The target is the 3CxxC-type domain-containing protein from the eel Monopterus albus, possibly one domain of it. The binder is a nanobody, a single antibody domain that reaches its target mainly through three loops, CDR1, CDR2 and CDR3. Residues in both proteins are numbered sequentially along the chain shown.

Target sequence: LNVWCPKLWQEIFDELLYNELDYEDQWTLHFDYNLTNEVTKEKRKTGWKVHSHCARGGFQCNTCSRRWSSVKVTVLFHYRLKKDQGTVIMRPFGQSCHRCSNEYNNKYYRPGFFEVEVKRALLRLFAKIRKNCYGEQDDYDDKSEVRNKVLTKPHEAGLCEACQLGICCKDVE

Starting binder sequence: EVQLVESGGGVVQPGGSLRLSCVASRIDIRRNDMAWYRQTPGNQRDWLATIDFAGDTYYADSVKGRFTVSRDNAKNTVYLQMNSLRPEDTALYYCRDVVYSYWGQGTLVTVSS

Modelled complex:
Amino acid sequence: LNVWCPKLWQEIFDELLYNELDYEDQWTLHFDYNLTNEVTKEKRKTGWKVHSHCARGGFQCNTCSRRWSSVKVTVLFHYRLKKDQGTVIMRPFGQSCHRCSNEYNNKYYRPGFFEVEVKRALLRLFAKIRKNCYGEQDDYDDKSEVRNKVLTKPHEAGLCEACQLGICCKDVE
Amino acid sequence: EVQLVESGGGVVQPGGSLRLSCVASRIDIRRNDMAWYRQTPGNQRDWLATIDFAGDTYYADSVKGRFTVSRDNAKNTVYLQMNSLRPEDTALYYCRDVVYSYWGQGTLVTVSS
Repeated sequence: LNVWCPKLWQEIFDELLYNELDYEDQWTLHFDYNLTNEVTKEKRKTGWKVHSHCARGGFQCNTCSRRWSSVKVTVLFHYRLKKDQGTVIMRPFGQSCHRCSNEYNNKYYRPGFFEVEVKRALLRLFAKIRKNCYGEQDDYDDKSEVRNKVLTKPHEAGLCEACQLGICCKDVE
Repeated sequence: EVQLVESGGGVVQPGGSLRLSCVASRIDIRRNDMAWYRQTPGNQRDWLATIDFAGDTYYADSVKGRFTVSRDNAKNTVYLQMNSLRPEDTALYYCRDVVYSYWGQGTLVTVSS
């Protein structure tokens, strides 16, 4: 899919909570399209944690209908457990259309994700939640993430919203 | 749409007190963290105080002991009681909803002799 779909994230989040996070606390997912990677003094004192994920996503320009994909799509999470309430706030970072963007008009489109990419992102987040909120050992095995290589266009930092904000997951090739 | 409206700013002498209010609409403050910030021209907004959804309060070192954050759930309103005000407290004061990241438009506090 090449269109941002927050409903997909909410549905998979709820499914994974039911099946994969075996605690009685309530967890909710929220979206904040201005979320930053910085853990401010306020958020550190009030118990918030940050997790940045790099995923494969797809885009479509509303002007020229060009489609493209990227393996360097940043998805940012802030999360906290306090008392029996868990809160996740997330932001996907966008990219501009190479064909349509110029110095006078630079619109970021939000990424679409396949269900497998959403599930992978949320499972990795849940591993962080188990470790950092519940004190469990990190059982996520990054080496099991070996994936088939997929041809994508080279990453253009000028078109990447996360790179313009200094929080891009640039280390993925 | 969430709206946060600050009020209670004004001019006060050093050593004086003010109480700022932040009325929230279309959001239940009991389920969110509500914070106060201030900003002087040319500077970033500085965090001052937070009251979290559980009712716990947190303060920046610069205002601890002088400022108190509280809320009135029935009025869906957050307060900042500011005592022993100093000229360096002169700023535009903002209310923020941390979960949804909304900001008010601010209320001006001027502390001058």

Structures and outcomes alike are computed here, not measured, so real binding may differ.

The starting design sits on a strongly charged face of the target: a helix running from Lys41 to Thr46, and nearby strands carrying His30, Arg80, Lys82 and Gln85. In the model, CDR2 does much of the work. The binder's Asp52 and Asp56 form salt bridges with target Lys82, Phe53 packs on Lys82 and Gln85, and Tyr58 lies on Lys45 and Thr46. From CDR1, Asp33 pairs with target Arg80. From CDR3, Arg96 pairs with target Glu42, while Val99 rests on His30. Two framework residues, Tyr37 and Trp47, also meet Glu42. This design is the first current lead.

## Trial 1: Tyr100Asn

The change is in CDR3, where the binder's Tyr100 makes only slight contact with target His30.

In the Tyr100Asn variant, the binder's predicted hold on the target is about unchanged, so the current lead stays. Asn100 forms a hydrogen bond to His30. Perhaps this polar contact makes up for the lost aromatic ring.

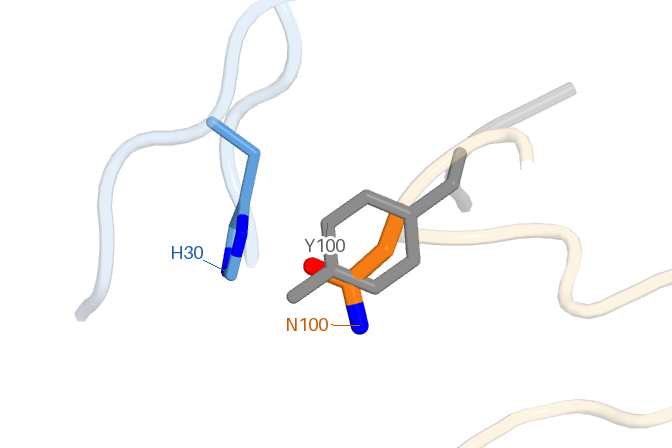
Close-up of Tyr100Asn, with the old side chain in gray, the new one in orange and target His30 in blue. Throughout, dashed lines are the polar contacts of just the one model drawn; the text follows the consensus of the predictions, so the two can differ.

## Trial 2: Arg31Leu

Arg31 is in CDR1 and lightly touches target Gln85.

The computed effect of Arg31Leu on binding, judged against the current lead, is a reduction, and the lead is kept. The model gives no reliable placement for Leu31. A likely factor is the swap of a charged, polar side chain for a greasy one beside a polar glutamine, though so light a contact explains little.

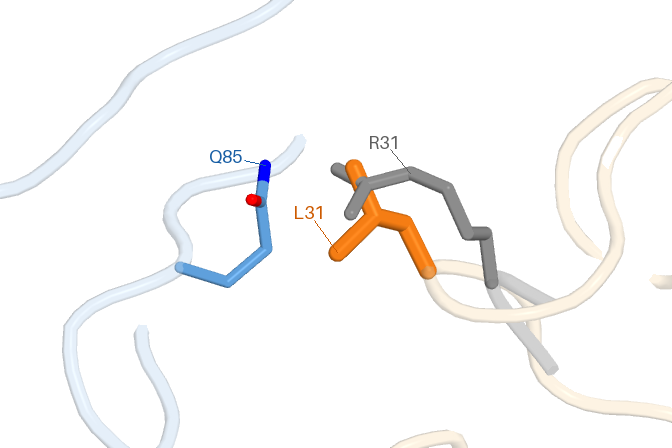
Close-up of Arg31Leu beside target Gln85.

## Trial 3: Ala35Asp + Ser101Val

Two changes come together. Ala35, in CDR1, grazes target Glu42; Ser101, in CDR3, grazes target Asp32.

Here is the call for Ala35Asp + Ser101Val: predicted binding is down, and the current lead stands. Neither new side chain can be placed with confidence. Asp35 would bring a negative charge near the negative Glu42, a plausible cost, but the pair cannot be separated.

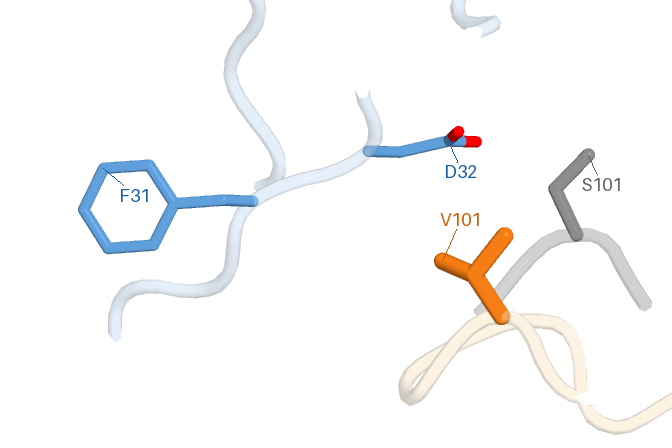
Close-up of Ser101Val, with target Phe31 and Asp32.

## Trial 4: Asp33Ile

Asp33, in CDR1, forms a salt bridge with target Arg80.

Asp33Ile — predicted call: worse. The current lead is unchanged. No trustworthy position emerges for Ile33. Isoleucine has no charge to offer Arg80, so loss of the salt bridge is the likely reason.

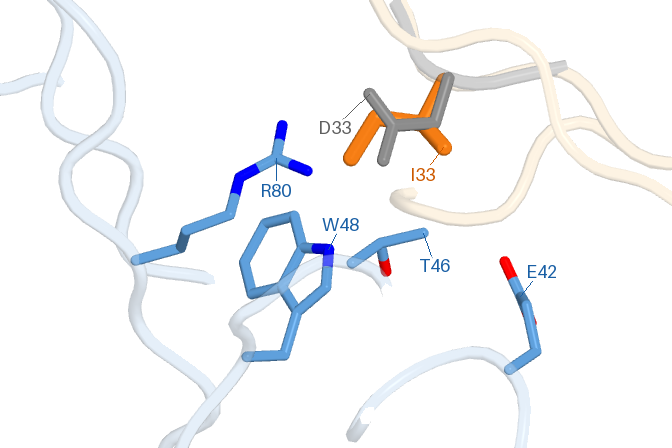
Close-up of Asp33Ile, the variant laid onto the earlier design's pose, with target Glu42, Thr46, Trp48 and Arg80.

## Trial 5: Ala54Leu + Tyr58Ile

Both changes are in CDR2. Ala54 packs on target Lys83. Tyr58 packs on Lys45 and Thr46 and hydrogen-bonds to Lys82.

Variant Ala54Leu + Tyr58Ile, modelled against the target: a loss in predicted affinity. The current lead remains. The new contacts are too uncertain to read. Isoleucine lacks tyrosine's hydroxyl and ring, which may matter here, but Ala54Leu could also contribute.

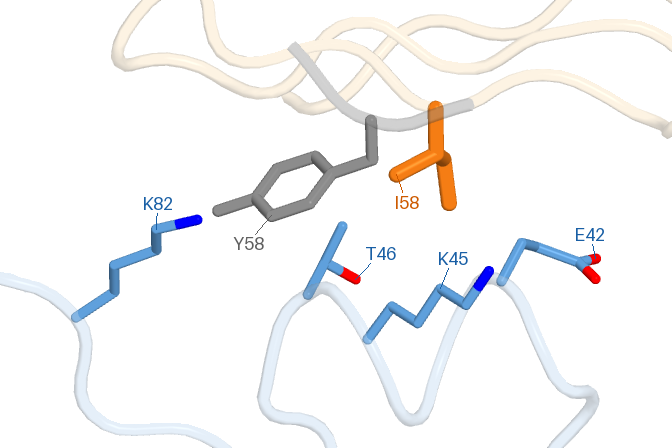
Close-up of Tyr58Ile, with target Glu42, Lys45, Thr46 and Lys82.

## Trial 6: Asp28Thr + Arg31Leu

Arg31Leu returns, now with a second CDR1 change. Asp28 has no steady contact with the target; Arg31 lightly touches Gln85.

The Asp28Thr + Arg31Leu change seems to hurt, and the predicted drop is large. The lead does not move. Neither new residue has a dependable pose. Arg31Leu alone is also predicted to weaken binding, but the contacts do not show why the pair falls further.

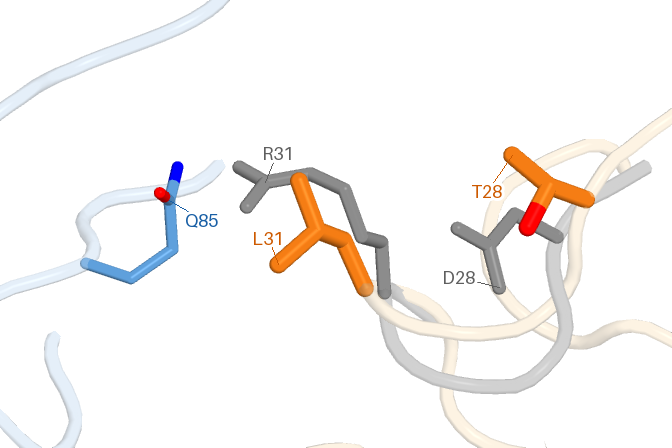
Close-up of Arg31Leu and Asp28Thr, with target Gln85.

## Trial 7: Asp52Ser + Tyr100Lys

Asp52, in CDR2, both packs on target Lys82 and forms a salt bridge with it. Tyr100, in CDR3, lies lightly against His30.

In the Asp52Ser + Tyr100Lys variant, the binder's predicted hold on the target is much weaker, and the current lead is retained. The model cannot settle either new side chain. Serine has no negative charge to pair with Lys82, a probable part of the loss; the share due to Lys100 is unknown.

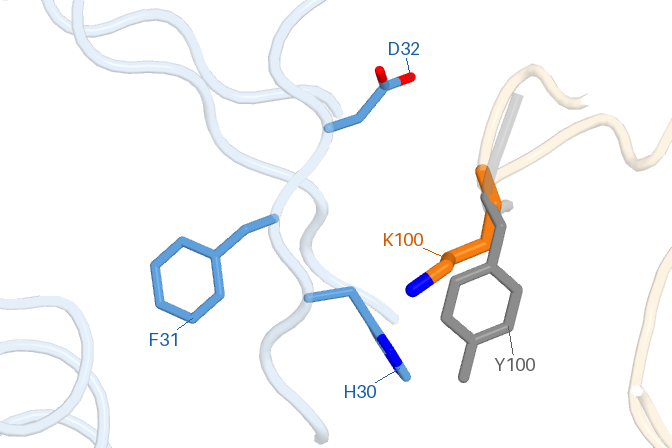
Close-up of Tyr100Lys, the variant laid onto the earlier design's pose, with target His30, Phe31 and Asp32.

## Trial 8: Asp52Asn + Ser101Ile

Asp52 is changed again, this time with Ser101 in CDR3. The aspartate holds target Lys82 through packing and a salt bridge; the serine just reaches Asp32.

The computed effect of Asp52Asn + Ser101Ile on binding, judged against the current lead, is a large reduction. The lead carries on as before. Where the new side chains settle is unclear. Asparagine is close to aspartate in size but neutral, so the missing charge is a reasonable suspect, with Ser101Ile a possible second cause.

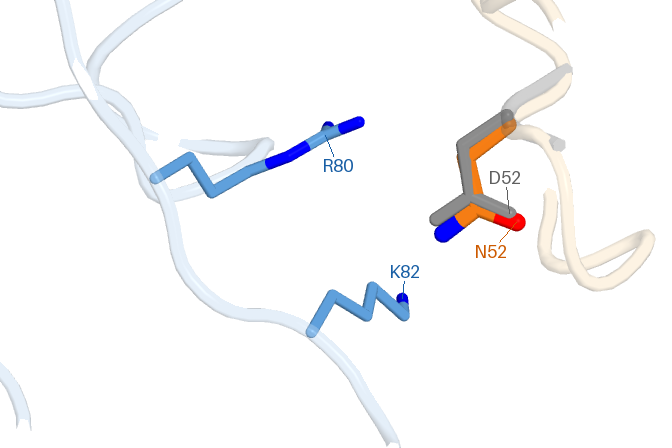
Close-up of Asp52Asn, the variant laid onto the earlier design's pose, with target Arg80 and Lys82.

## Trial 9: Val98Leu

Val98, in CDR3, makes slight contacts with four target residues: Glu42, Lys43, Trp48 and Ile89.

Here is the call for Val98Leu: predicted binding is far down, and the current lead holds its place. Leu98 has no firm modelled pose. Leucine is larger than valine and branches differently, so it may fit poorly among these neighbors, but the contacts themselves do not settle the matter.

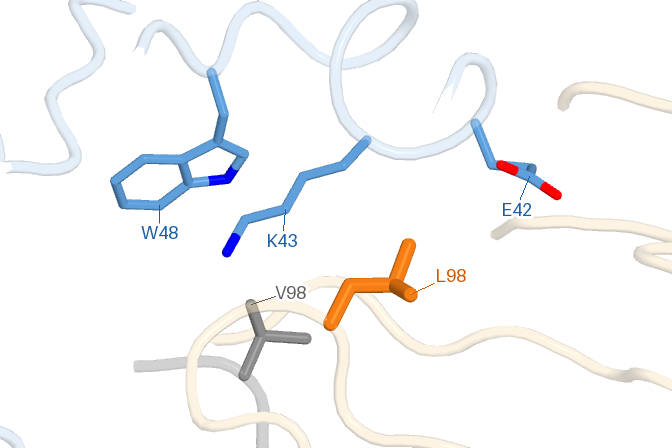
Close-up of Val98Leu, with target Glu42, Lys43 and Trp48.

## Trial 10: Val99Ile

Next along CDR3, Val99 packs on target His30.

Val99Ile — predicted call: better. This variant becomes the current lead. Ile99 still packs on His30 and now also meets Trp48 and Thr87. The extra carbon probably lets this greasy side chain cover more of the target.

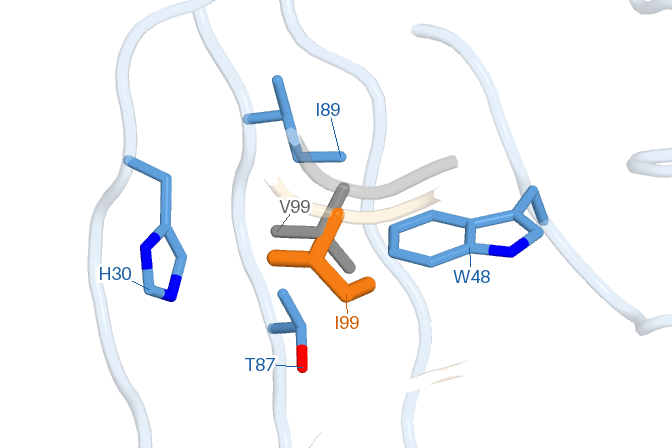
Close-up of Val99Ile, with target His30, Trp48, Thr87 and Ile89.

## Trial 11: Arg31Ala

The current lead now carries Ile99. In it, Arg31 of CDR1 has light contacts with target Gln26 and Gln85.

Variant Arg31Ala, modelled against the target: a loss in predicted affinity. The lead with Ile99 stays. Ala31 keeps only a faint touch on Gln85, while the backbone of the binder's Tyr59 gains a hydrogen bond to Lys45. Like leucine, alanine lacks arginine's charge and polar reach, which may be what is missed near these glutamines.

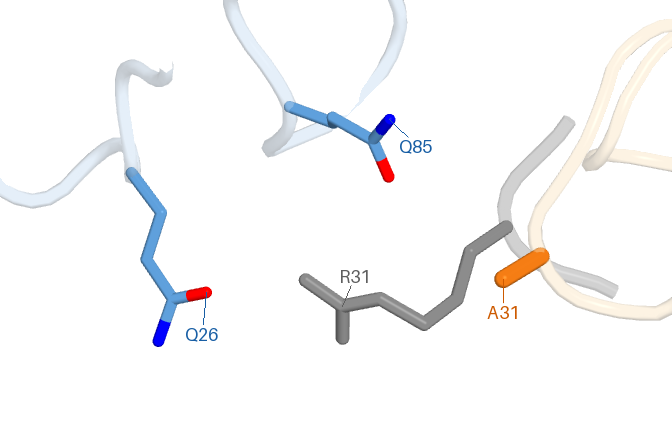
Close-up of Arg31Ala, with target Gln26 and Gln85.

## Trial 12: Asp28Thr + Ala35Ser

Two CDR1 positions change. Asp28 has no steady target contact, and Ala35 only brushes Glu42.

The Asp28Thr + Ala35Ser change seems to help, by prediction, and both changes join Ile99 in the current lead. Ser35 hydrogen-bonds to Glu42, and the binder's Arg96 now packs on Glu42 besides pairing with it. Thr28 still makes no steady contact. A small polar group facing a charged glutamate is a sensible source of the gain, but no variant tests Ala35Ser alone.

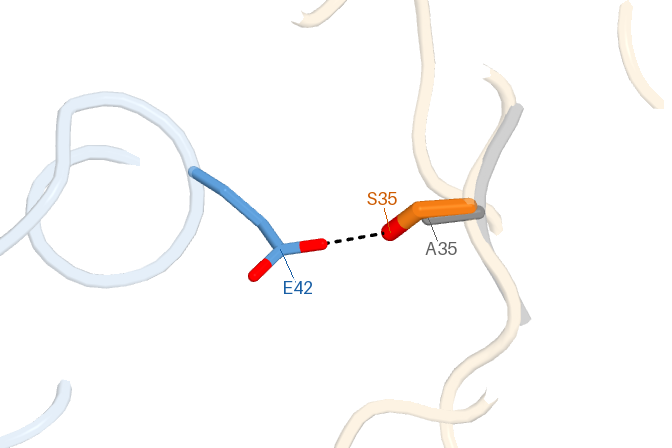
Close-up of Ala35Ser, with target Glu42.

## Trial 13: Asp33Glu + Asp52Glu

Both aspartates form salt bridges in the current lead: Asp33, in CDR1, with target Arg80, and Asp52, in CDR2, with Lys82.

In the Asp33Glu + Asp52Glu variant, the binder's predicted hold on the target is far weaker, so the current lead is kept. Neither glutamate has a pose worth relying on. The negative charges remain but the side chains are longer, which suggests that size counts here as well as charge. Which glutamate does more harm is unknown.

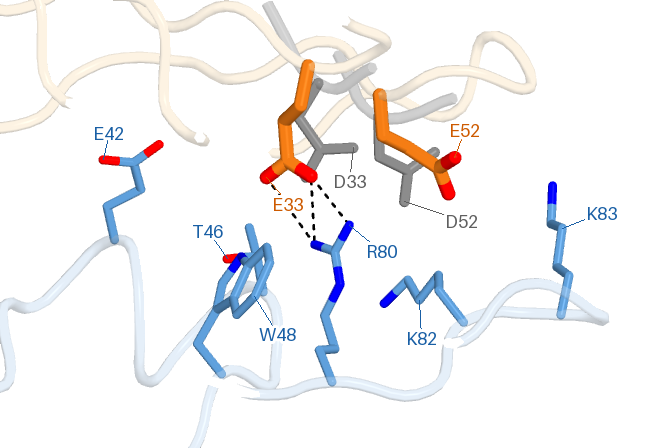
Close-up of Asp33Glu and Asp52Glu, with target Glu42, Thr46, Trp48, Arg80, Lys82 and Lys83.

## Trial 14: Ser101Arg

In the current lead, Ser101 of CDR3 hydrogen-bonds to target Asp32.

The computed effect of Ser101Arg on binding, judged against the current lead, is a large reduction, and the lead stands. Arg101 does pack on Asp32 and forms a salt bridge with it, and Thr50 gains a hydrogen bond to Glu42. Yet Tyr37 loses its packing on Glu42, and Arg96 loses both its packing and its salt bridge there. The bulkier arginine may gain its own contact at the expense of these.

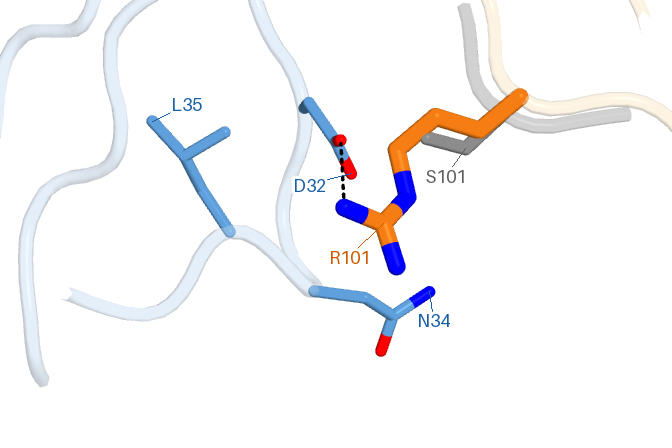
Close-up of Ser101Arg, with target Asp32, Asn34 and Leu35.

## Trial 15: Val98Ile

Val98 is changed once more. It has light contacts with target Glu42, Lys43, Trp48 and Ile89.

Here is the call for Val98Ile: predicted binding is about flat, and the current lead does not change. Ile98 packs on Glu42, Lys43 and Trp48. Thr50 gains a hydrogen bond to Glu42 and the Tyr59 backbone one to Lys45, but Arg96 no longer packs on Glu42. These gains and losses may offset each other. Isoleucine is the same size as leucine, so side-chain shape probably matters at this position.

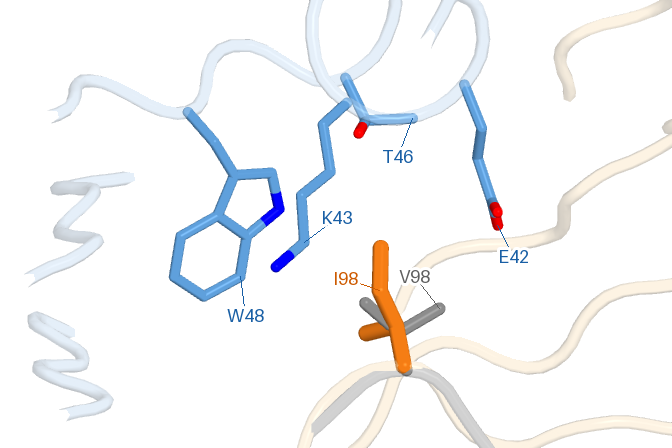
Close-up of Val98Ile, with target Glu42, Lys43, Thr46 and Trp48.

## Trial 16: Thr50Leu

Thr50, in CDR2, packs on target Thr46.

Thr50Leu — predicted call: far worse. The current lead stays put. Leu50 packs on Glu42 instead of Thr46, and Arg96 loses its packing on Glu42. A larger, greasy side chain against a charged glutamate is a poor match, which may explain the fall.

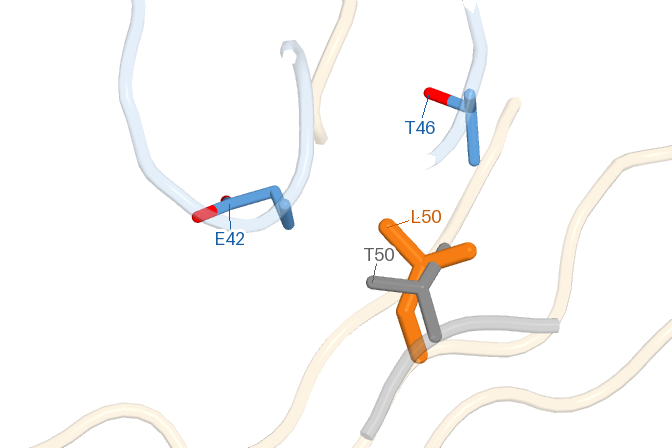
Close-up of Thr50Leu, with target Glu42 and Thr46.

## Trial 17: Ile99Asp + Tyr100Arg

Two CDR3 neighbors change. Ile99 packs on target His30 and Thr87; Tyr100 packs on His30 and hydrogen-bonds to it.

Variant Ile99Asp + Tyr100Arg, modelled against the target: a large loss in predicted affinity. The current lead is retained. The new side chains have no convincing placement. Aspartate cannot supply isoleucine's greasy surface, a likely cost, though Tyr100Arg may add to it.

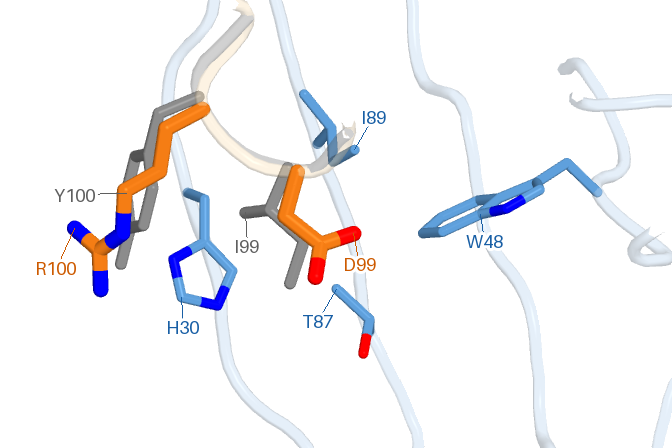
Close-up of Ile99Asp and Tyr100Arg, the variant laid onto the earlier design's pose, with target His30, Trp48, Thr87 and Ile89.

## The final design

The overall best is the lead from Trial 12: the starting design with Asp28Thr + Ala35Ser + Val99Ile. Its predicted binding is far better than the start's, and its modelled interface is held with moderate confidence.

Final binder sequence: EVQLVESGGGVVQPGGSLRLSCVASRITIRRNDMSWYRQTPGNQRDWLATIDFAGDTYYADSVKGRFTVSRDNAKNTVYLQMNSLRPEDTALYYCRDVIYSYWGQGTLVTVSS

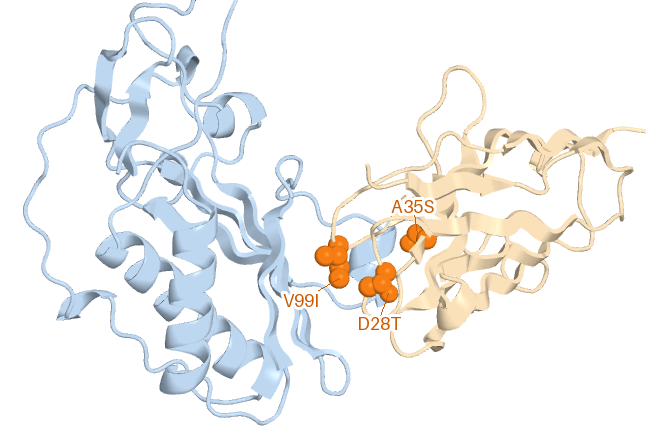
The whole final complex, with the target in pale blue, the binder in pale orange and the side chains that differ from the start as orange spheres.

## What this target wants from a binder

The predictions favor negative charge opposite the target's basic strands. Asp33 faces Arg80, and Asp52 faces Lys82. Losing the charge at 33 weakens predicted binding, and every variant that changes 52 falls far, though always with a partner change. Lengthening both to glutamate also fails, so aspartate looks the safer choice at each.

Around Glu42, the predictions favor small polar or positive groups. Arg96 and Tyr37 meet it in the final model, and Ser35 probably helps. Aspartate at 35 is best avoided, though it was tried only alongside Ser101Val. Thr50 suits its place by Thr46; leucine does not.

In CDR3, position 99 wants a greasy, branched side chain, with isoleucine favored over valine. Position 98 accepts valine or isoleucine but not leucine. At 100, tyrosine or asparagine can serve near His30, while lysine and arginine appear only in losing pairs. Ser101 is best left small and polar: arginine gains a salt bridge yet costs contacts elsewhere.

Arg31 is worth keeping despite its light touch, since both leucine and alanine weaken predicted binding. Tyr58 and Ala54 also look worth keeping, though they were changed only together. Trp47, Phe53 and Asp56 make contacts in the model but were never varied, so their importance remains untested.